Q: The target is a bacterial protein containing an HMA, or heavy-metal-associated, domain, and the starting design is a 79-residue minibinder.

Target sequence: MKYKVNLSGLHCKGCRNLIKLSLEEADFANVQVNPEKKTAMFETDNKPEEIKKILDKVFKDLKGYGYSNIVNDE

Starting binder: SLPEIIDDSVEKILNKINEMPEVTVESVEELIKEEFANYPKLEEKMMKGFREELKKEKKFTKRAFAQTILMVHSQMMHQ

What is the site like?

A: Structures and binding outcomes alike are predictions drawn from a modelled interface, not measurements. On the target, a helix presents G14, N17, L18 and L21, with positive K13 and R16 toward one end and negative E25 at the other. Target loop residues D61 and Y65 lie alongside. The binder meets this surface mainly through helices 1 and 4. From here on, residues belong to the binder unless marked as the target's.

Q: If the binder carried L2→S and N15→D, would binding get stronger?

A: Yes, it is predicted to get much stronger, and this becomes the working design. In helix 1, N15 hydrogen-bonds to target N17. D15 keeps that bond and adds a salt bridge to target R16, against which E11 now also packs. A negative charge on a side chain of similar size probably explains the gain, since position 2 makes no lasting contact, but the substitutions are not tested separately.

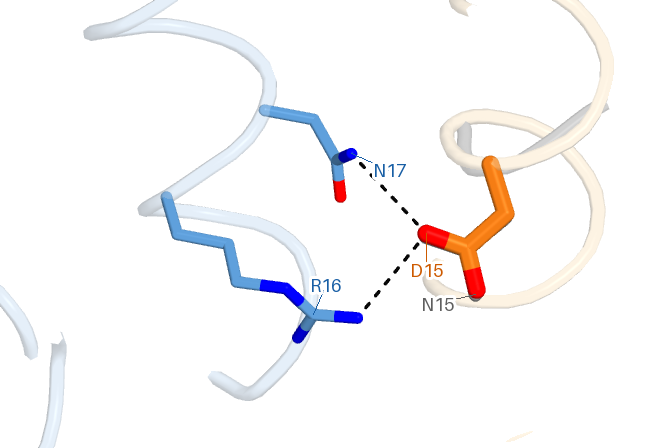
N15→D beside target R16 and N17, with the old side chain gray, the new one orange and target residues blue. These views use one predicted model apiece and draw its polar contacts as dashes; the text follows the consensus of the predictions, so the two can differ.

Q: Assume Q67→R is introduced. Is binding predicted to drop?

A: Yes, it is predicted to drop, so Q67 stays. This helix 4 glutamine rests against target L18 and hydrogen-bonds to the backbone of target D61. Arginine keeps the packing but loses the bond, and R63 loses contact with target L18 and L21. The longer, charged side chain may disturb its positive neighbor.

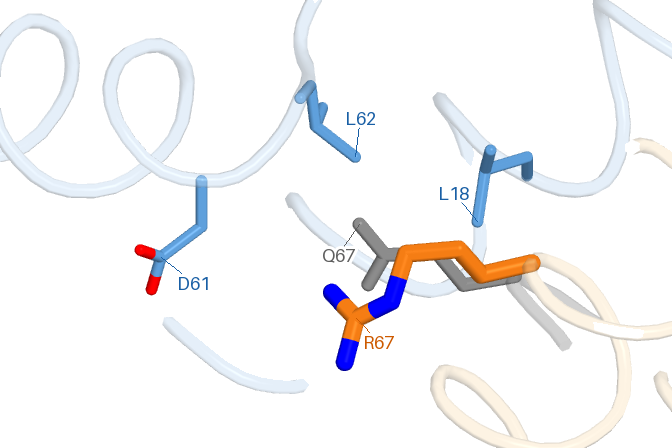
Q67→R with target L18, D61 and L62.

Q: Before I order E11→M with D15→E, does the pair hurt binding?

A: Yes, predicted binding suffers badly, and neither is kept. E11 and D15 both form salt bridges to target R16. Removing one charge and lengthening the other side chain could undo that arrangement, but the variant cannot be placed reliably, so its contacts are unknown.

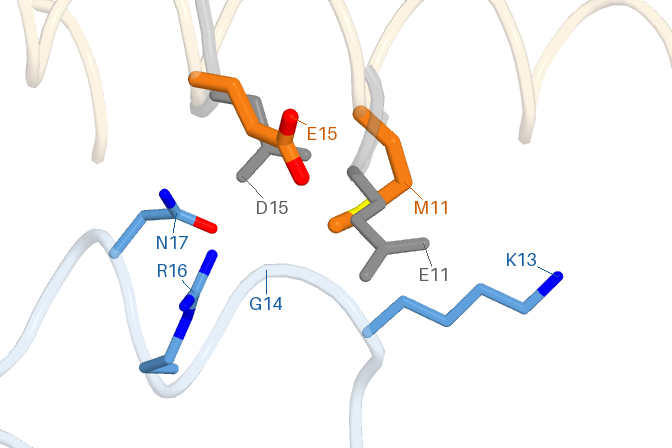
E11→M and D15→E with target K13, G14, R16 and N17.

Q: After T61→S, H73→Q and Q75→E, does the binder attach better?

A: Yes, it is predicted to attach better, and all three enter the working design. Loop residue 61 hydrogen-bonds to target E25 either way. In helix 4, position 73 still only grazes target C12, and position 75 has no lasting contact. Elsewhere, D7 gains packing against target C12 while E11 loses it against target G14. These small shifts do not clearly explain the gain.

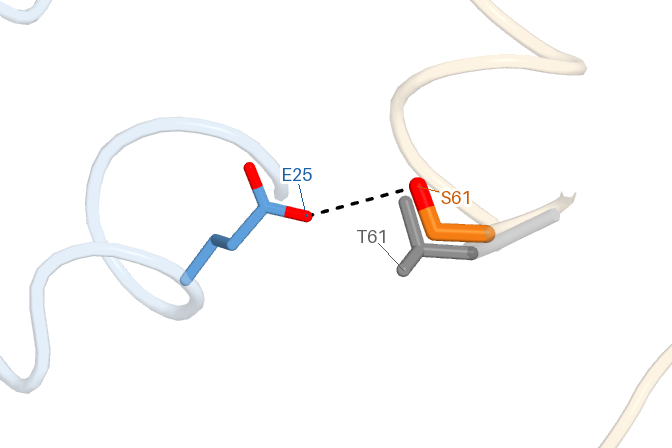
T61→S with target E25.

Q: Is the variant with D15→A, R63→A and L70→Q a weaker or stronger partner?

A: Much weaker, by prediction, so it is set aside. A15 gives up the salt bridge to target R16 and the hydrogen bond to target N17. In helix 4, R63 lies across target L18, L21 and S22 and pairs with target E25, whereas alanine retains only some packing. Q70 trades leucine's contact with target G14 for packing and a hydrogen bond with target Y65. Losing salt bridges on both helices is plausibly costly, though no single substitution can be blamed.

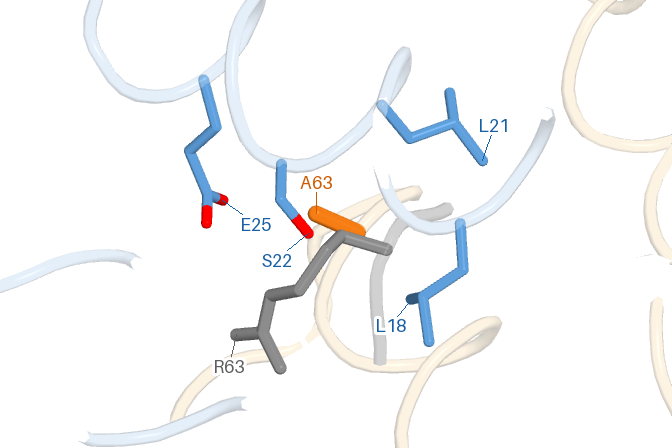
R63→A with target L18, L21, S22 and E25.

Q: If the binder carried D15→E, E43→Y and Q67→K, would binding strengthen?

A: No, it is expected to weaken instead, and the working design stands. E15 still pairs with target R16 but loses the hydrogen bond to target N17. K67, like arginine earlier, loses the bond to the backbone of target D61, and R63 again sheds packing. Position 43, in helix 3, has no steady contact either way, so the lost hydrogen bonds are likelier causes.

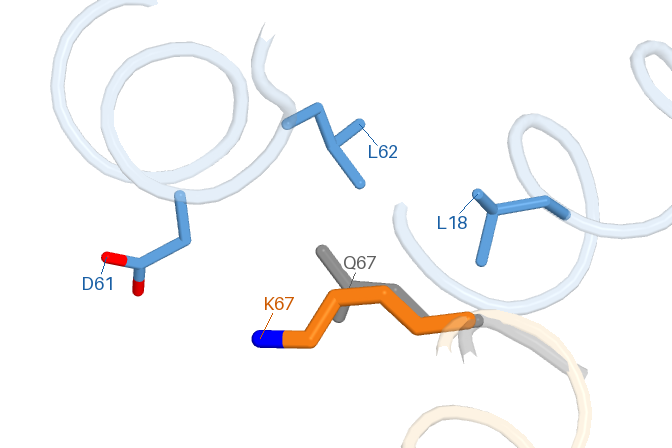
Q67→K with target L18, D61 and L62.

Q: Assume Q67→R is introduced alone into the current working design. Is binding predicted to drop?

A: Yes, it is predicted to drop sharply, so glutamine remains. This step yields no dependable bound structure. Losing the hydrogen bond to target D61 is a possible cause, inferred from the earlier arginine and lysine variants.

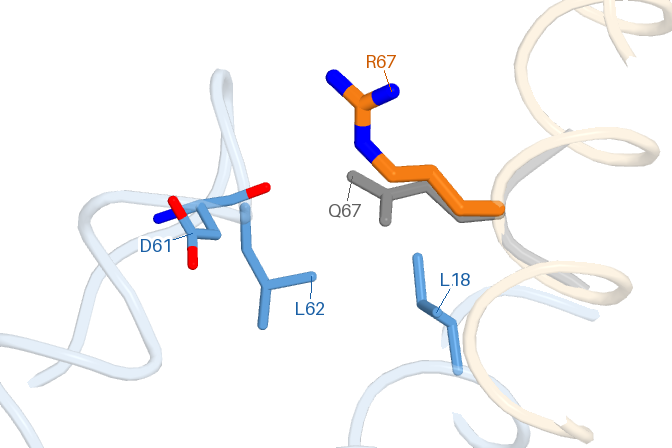
Q67→R, laid onto the earlier design's pose, with target L18, D61 and L62.

Q: Before A66→L goes on the order sheet, does it hurt binding?

A: Yes, modelled binding suffers greatly, and alanine stays. A66, in helix 4, only brushes target L18 and L21. Leucine packs against both and against target N17, but S61 loses its bond to target E25, R63 its contact with target L21, and D7 its contact with target C12. The added bulk seems to gain local packing at the expense of the wider fit.

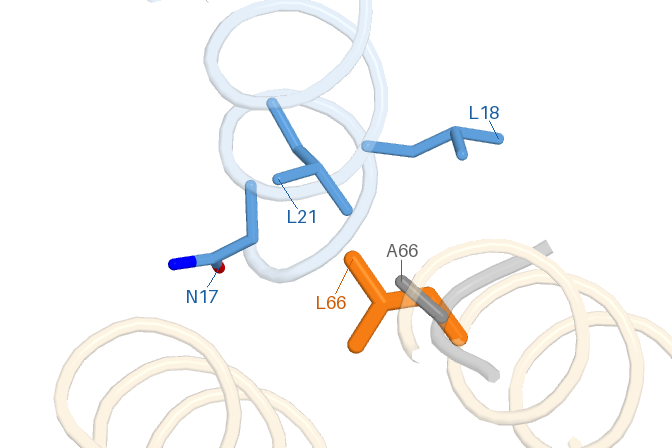
A66→L with target N17, L18 and L21.

Q: After D8→R, L14→I and K59→R, does the binder attach better than before?

A: No, it is computed to attach far less well, and none is retained. In helix 1, R8 loses aspartate's salt bridge to target K13, putting a like charge nearby. L14 lies against target G14 and N17, while isoleucine, which branches closer to the backbone, keeps only the glycine contact. Loop position 59 has no regular partner either way. Either helix 1 substitution could account for the loss.

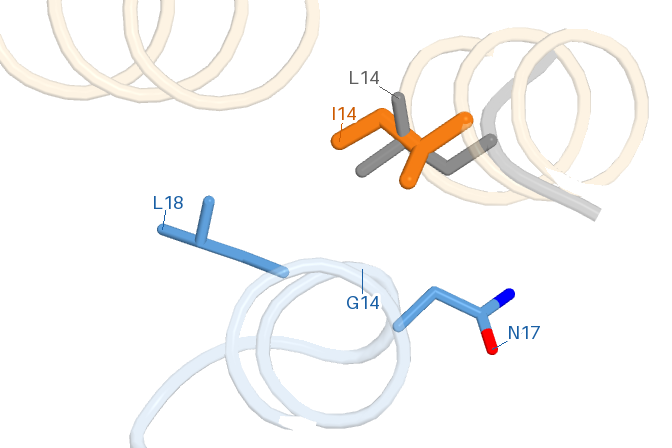
L14→I with target G14, N17 and L18.

Q: Is the A66→Y variant a weaker or stronger partner?

A: Far weaker, the prediction suggests, and it is dropped. No trustworthy placement emerges for it. Together with the leucine result, this suggests that alanine's light contact with target L18 and L21 reflects a space too tight for a large side chain.

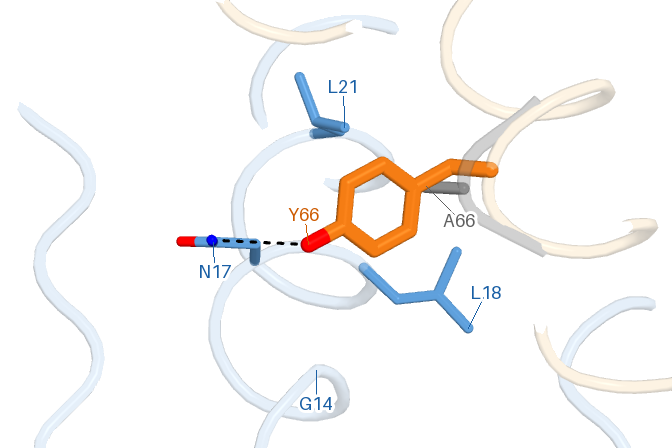
A66→Y with target G14, N17, L18 and L21.

Q: If the binder carried L14→E, would binding get stronger?

A: No, it is predicted to weaken greatly, so leucine stays. Glutamate still meets target G14 and N17, but D7 loses packing with target C12, and R63 with target L18. The likely cost is burying a charge with no partner: touching the same residues does not make the chemistry equivalent.

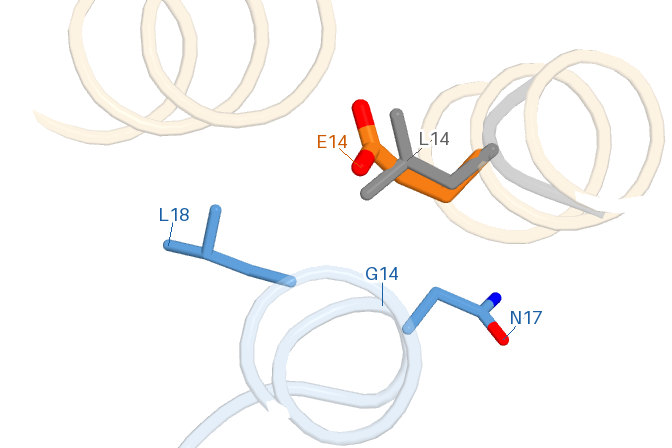
L14→E with target G14, N17 and L18.

Q: Assume D7→Q is introduced. Is binding predicted to fall?

A: Yes, it is predicted to fall steeply, and D7 is retained. This helix 1 aspartate sits against target C12 and K13 and hydrogen-bonds to the latter's backbone. Glutamine merely skims target K13. A short, negative side chain appears better suited to this target loop than a longer, neutral one.

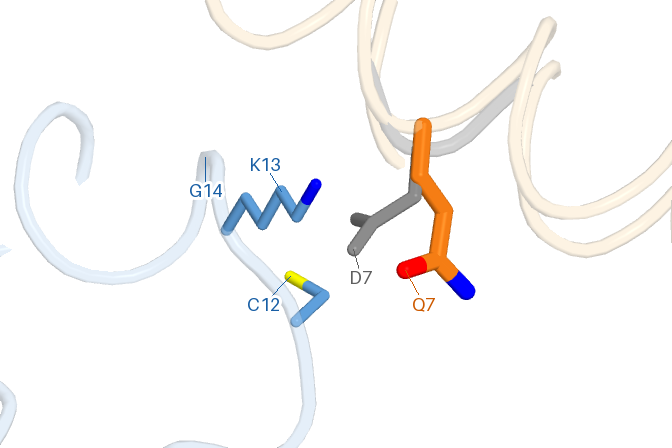
D7→Q with target C12, K13 and G14.

Q: Before I order N18→T, does it hurt binding?

A: No, it is predicted to help, and T18 joins the working design. Going into this step, N18 in helix 1 rests against target K20. Threonine keeps that contact and adds a hydrogen bond to target N17, which D15 also engages. Its compact shape probably places a hydroxyl within reach without disturbing the neighbors.

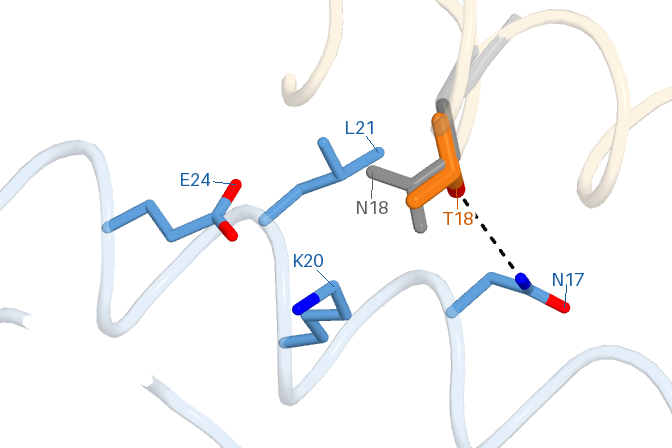
N18→T with target N17, K20, L21 and E24.

Q: After D15→S and A66→D, does the binder attach better?

A: No, it is expected to attach far less well, and both are discarded. Its position on the target is too uncertain to read contacts from. Serine removes the charge that pairs with target R16, while aspartate puts a charge near the nonpolar target L18 and L21. Either could be damaging.

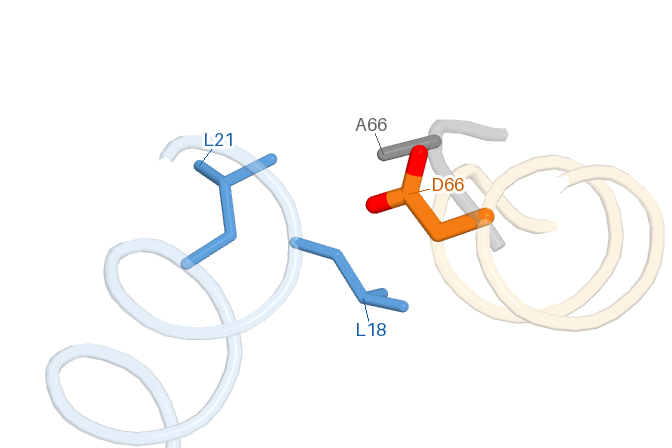
A66→D with target L18 and L21.

Q: Is the variant with D7→E and D8→A a weaker or stronger partner?

A: Weaker, as modelled, so both aspartates stay. E7 preserves the packing and backbone hydrogen bond with target K13 but loses target C12. A8 cannot form the salt bridge to target K13. Both substitutions plausibly loosen the hold on this loop, in unknown proportions.

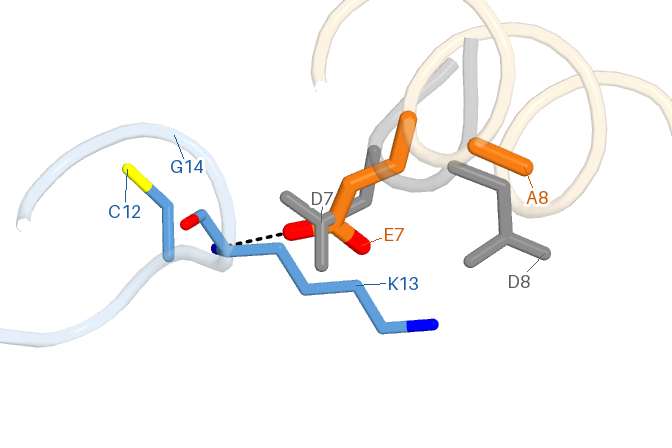
D7→E and D8→A with target C12, K13 and G14.

Q: If the binder carried D15→E and T18→Q, would binding strengthen?

A: No, it is predicted to weaken, and neither carries forward. Q18 keeps a hydrogen bond to target N17 and packs more broadly, reaching target L21. However, E15 again loses its own bond to target N17, and E11 loses packing with target R16. Glutamate may be too long at position 15, although it is never tried alone.

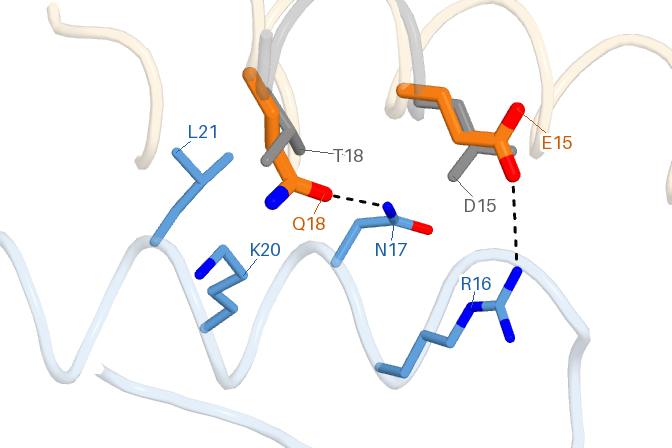
T18→Q and D15→E with target R16, N17, K20 and L21.

Q: Assume L70→F is introduced. Is binding predicted to drop?

A: Yes, a large drop is predicted, and L70 remains. Leucine fits against target G14 and L18. Phenylalanine leaves the glycine and reaches target C12, C15 and Y65, while R63 and Q67 both lose contact with target L18. The larger ring seems to disrupt how helix 4 sits.

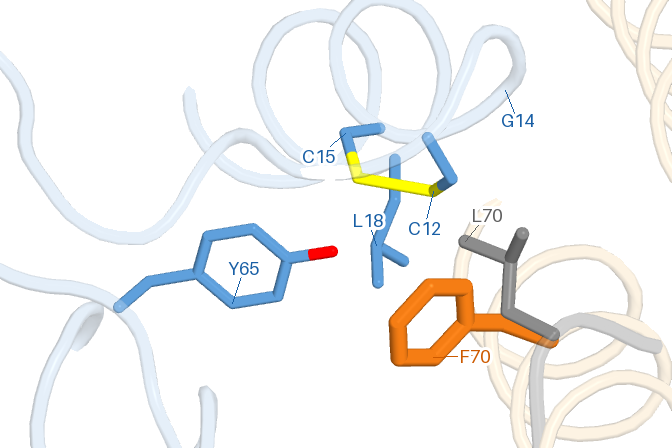
L70→F with target C12, G14, C15, L18 and Y65.

Q: Before I put D7→Q, I17→K and R63→Q on the order sheet, do they hurt binding?

A: Yes, computed binding suffers heavily, and the working design is unchanged. Q7 loses its hold on target C12 and K13. Position 17, in helix 1, only brushes target L21 either way. Q63 gains a hydrogen bond to target S22 but forfeits the salt bridge to target E25, and T18 loses its bond to target N17. D7→Q is very costly alone, so the effect of the other substitutions is unclear.

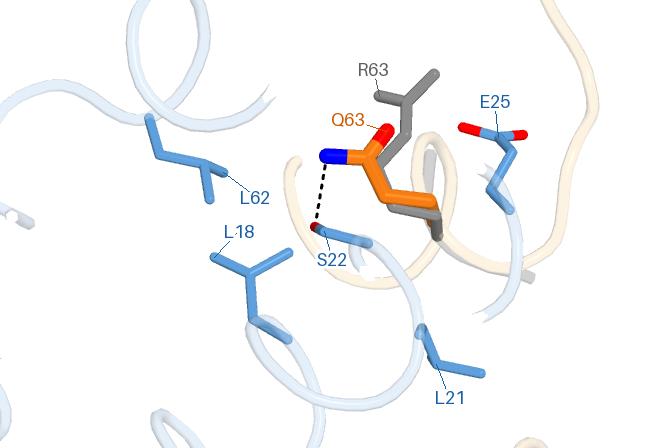
R63→Q with target L18, L21, S22, E25 and L62.

Q: Which design comes out best overall?

A: The one carrying L2→S, N15→D, N18→T, T61→S, H73→Q and Q75→E. It is predicted to bind far better than the start, with a confidently modelled interface.

Final binder: SSPEIIDDSVEKILDKITEMPEVTVESVEELIKEEFANYPKLEEKMMKGFREELKKEKKFSKRAFAQTILMVQSEMMHQ

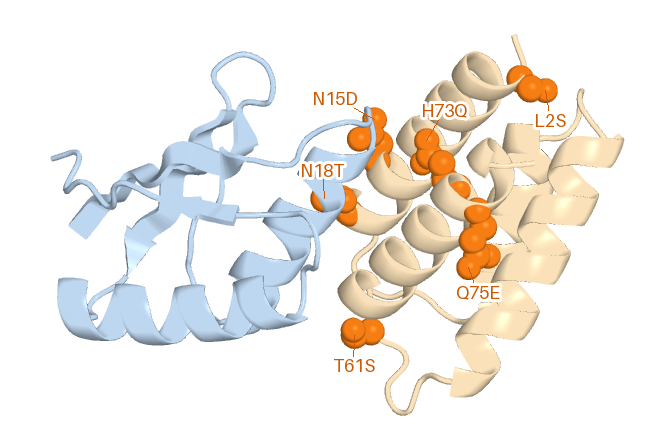
The final complex, with the target pale blue, the binder pale orange and side chains that differ from the start as orange spheres.

Q: What does this target want from a binder?

A: The predictions favor an acidic face on helix 1, with D7 and D8 at target K13, and E11 and D15 at target R16. Short polar side chains, D15 and T18, supply hydrogen bonds to target N17. In the middle, they favor leucines at 14 and 70 over target G14, and a small alanine at 66. S61 and positive R63 engage target E25, K62 rests on target L21, and neutral Q67 bonds to the backbone of target D61.

They disfavor bulk at 66, phenylalanine at 70, a negative charge at 14, a positive charge at 67 and glutamine at 7. Removing the salt bridges or lengthening D15 also looks unfavorable, though that evidence comes from combined substitutions. Extra contacts at one position repeatedly fail to improve predicted binding when established contacts elsewhere are lost.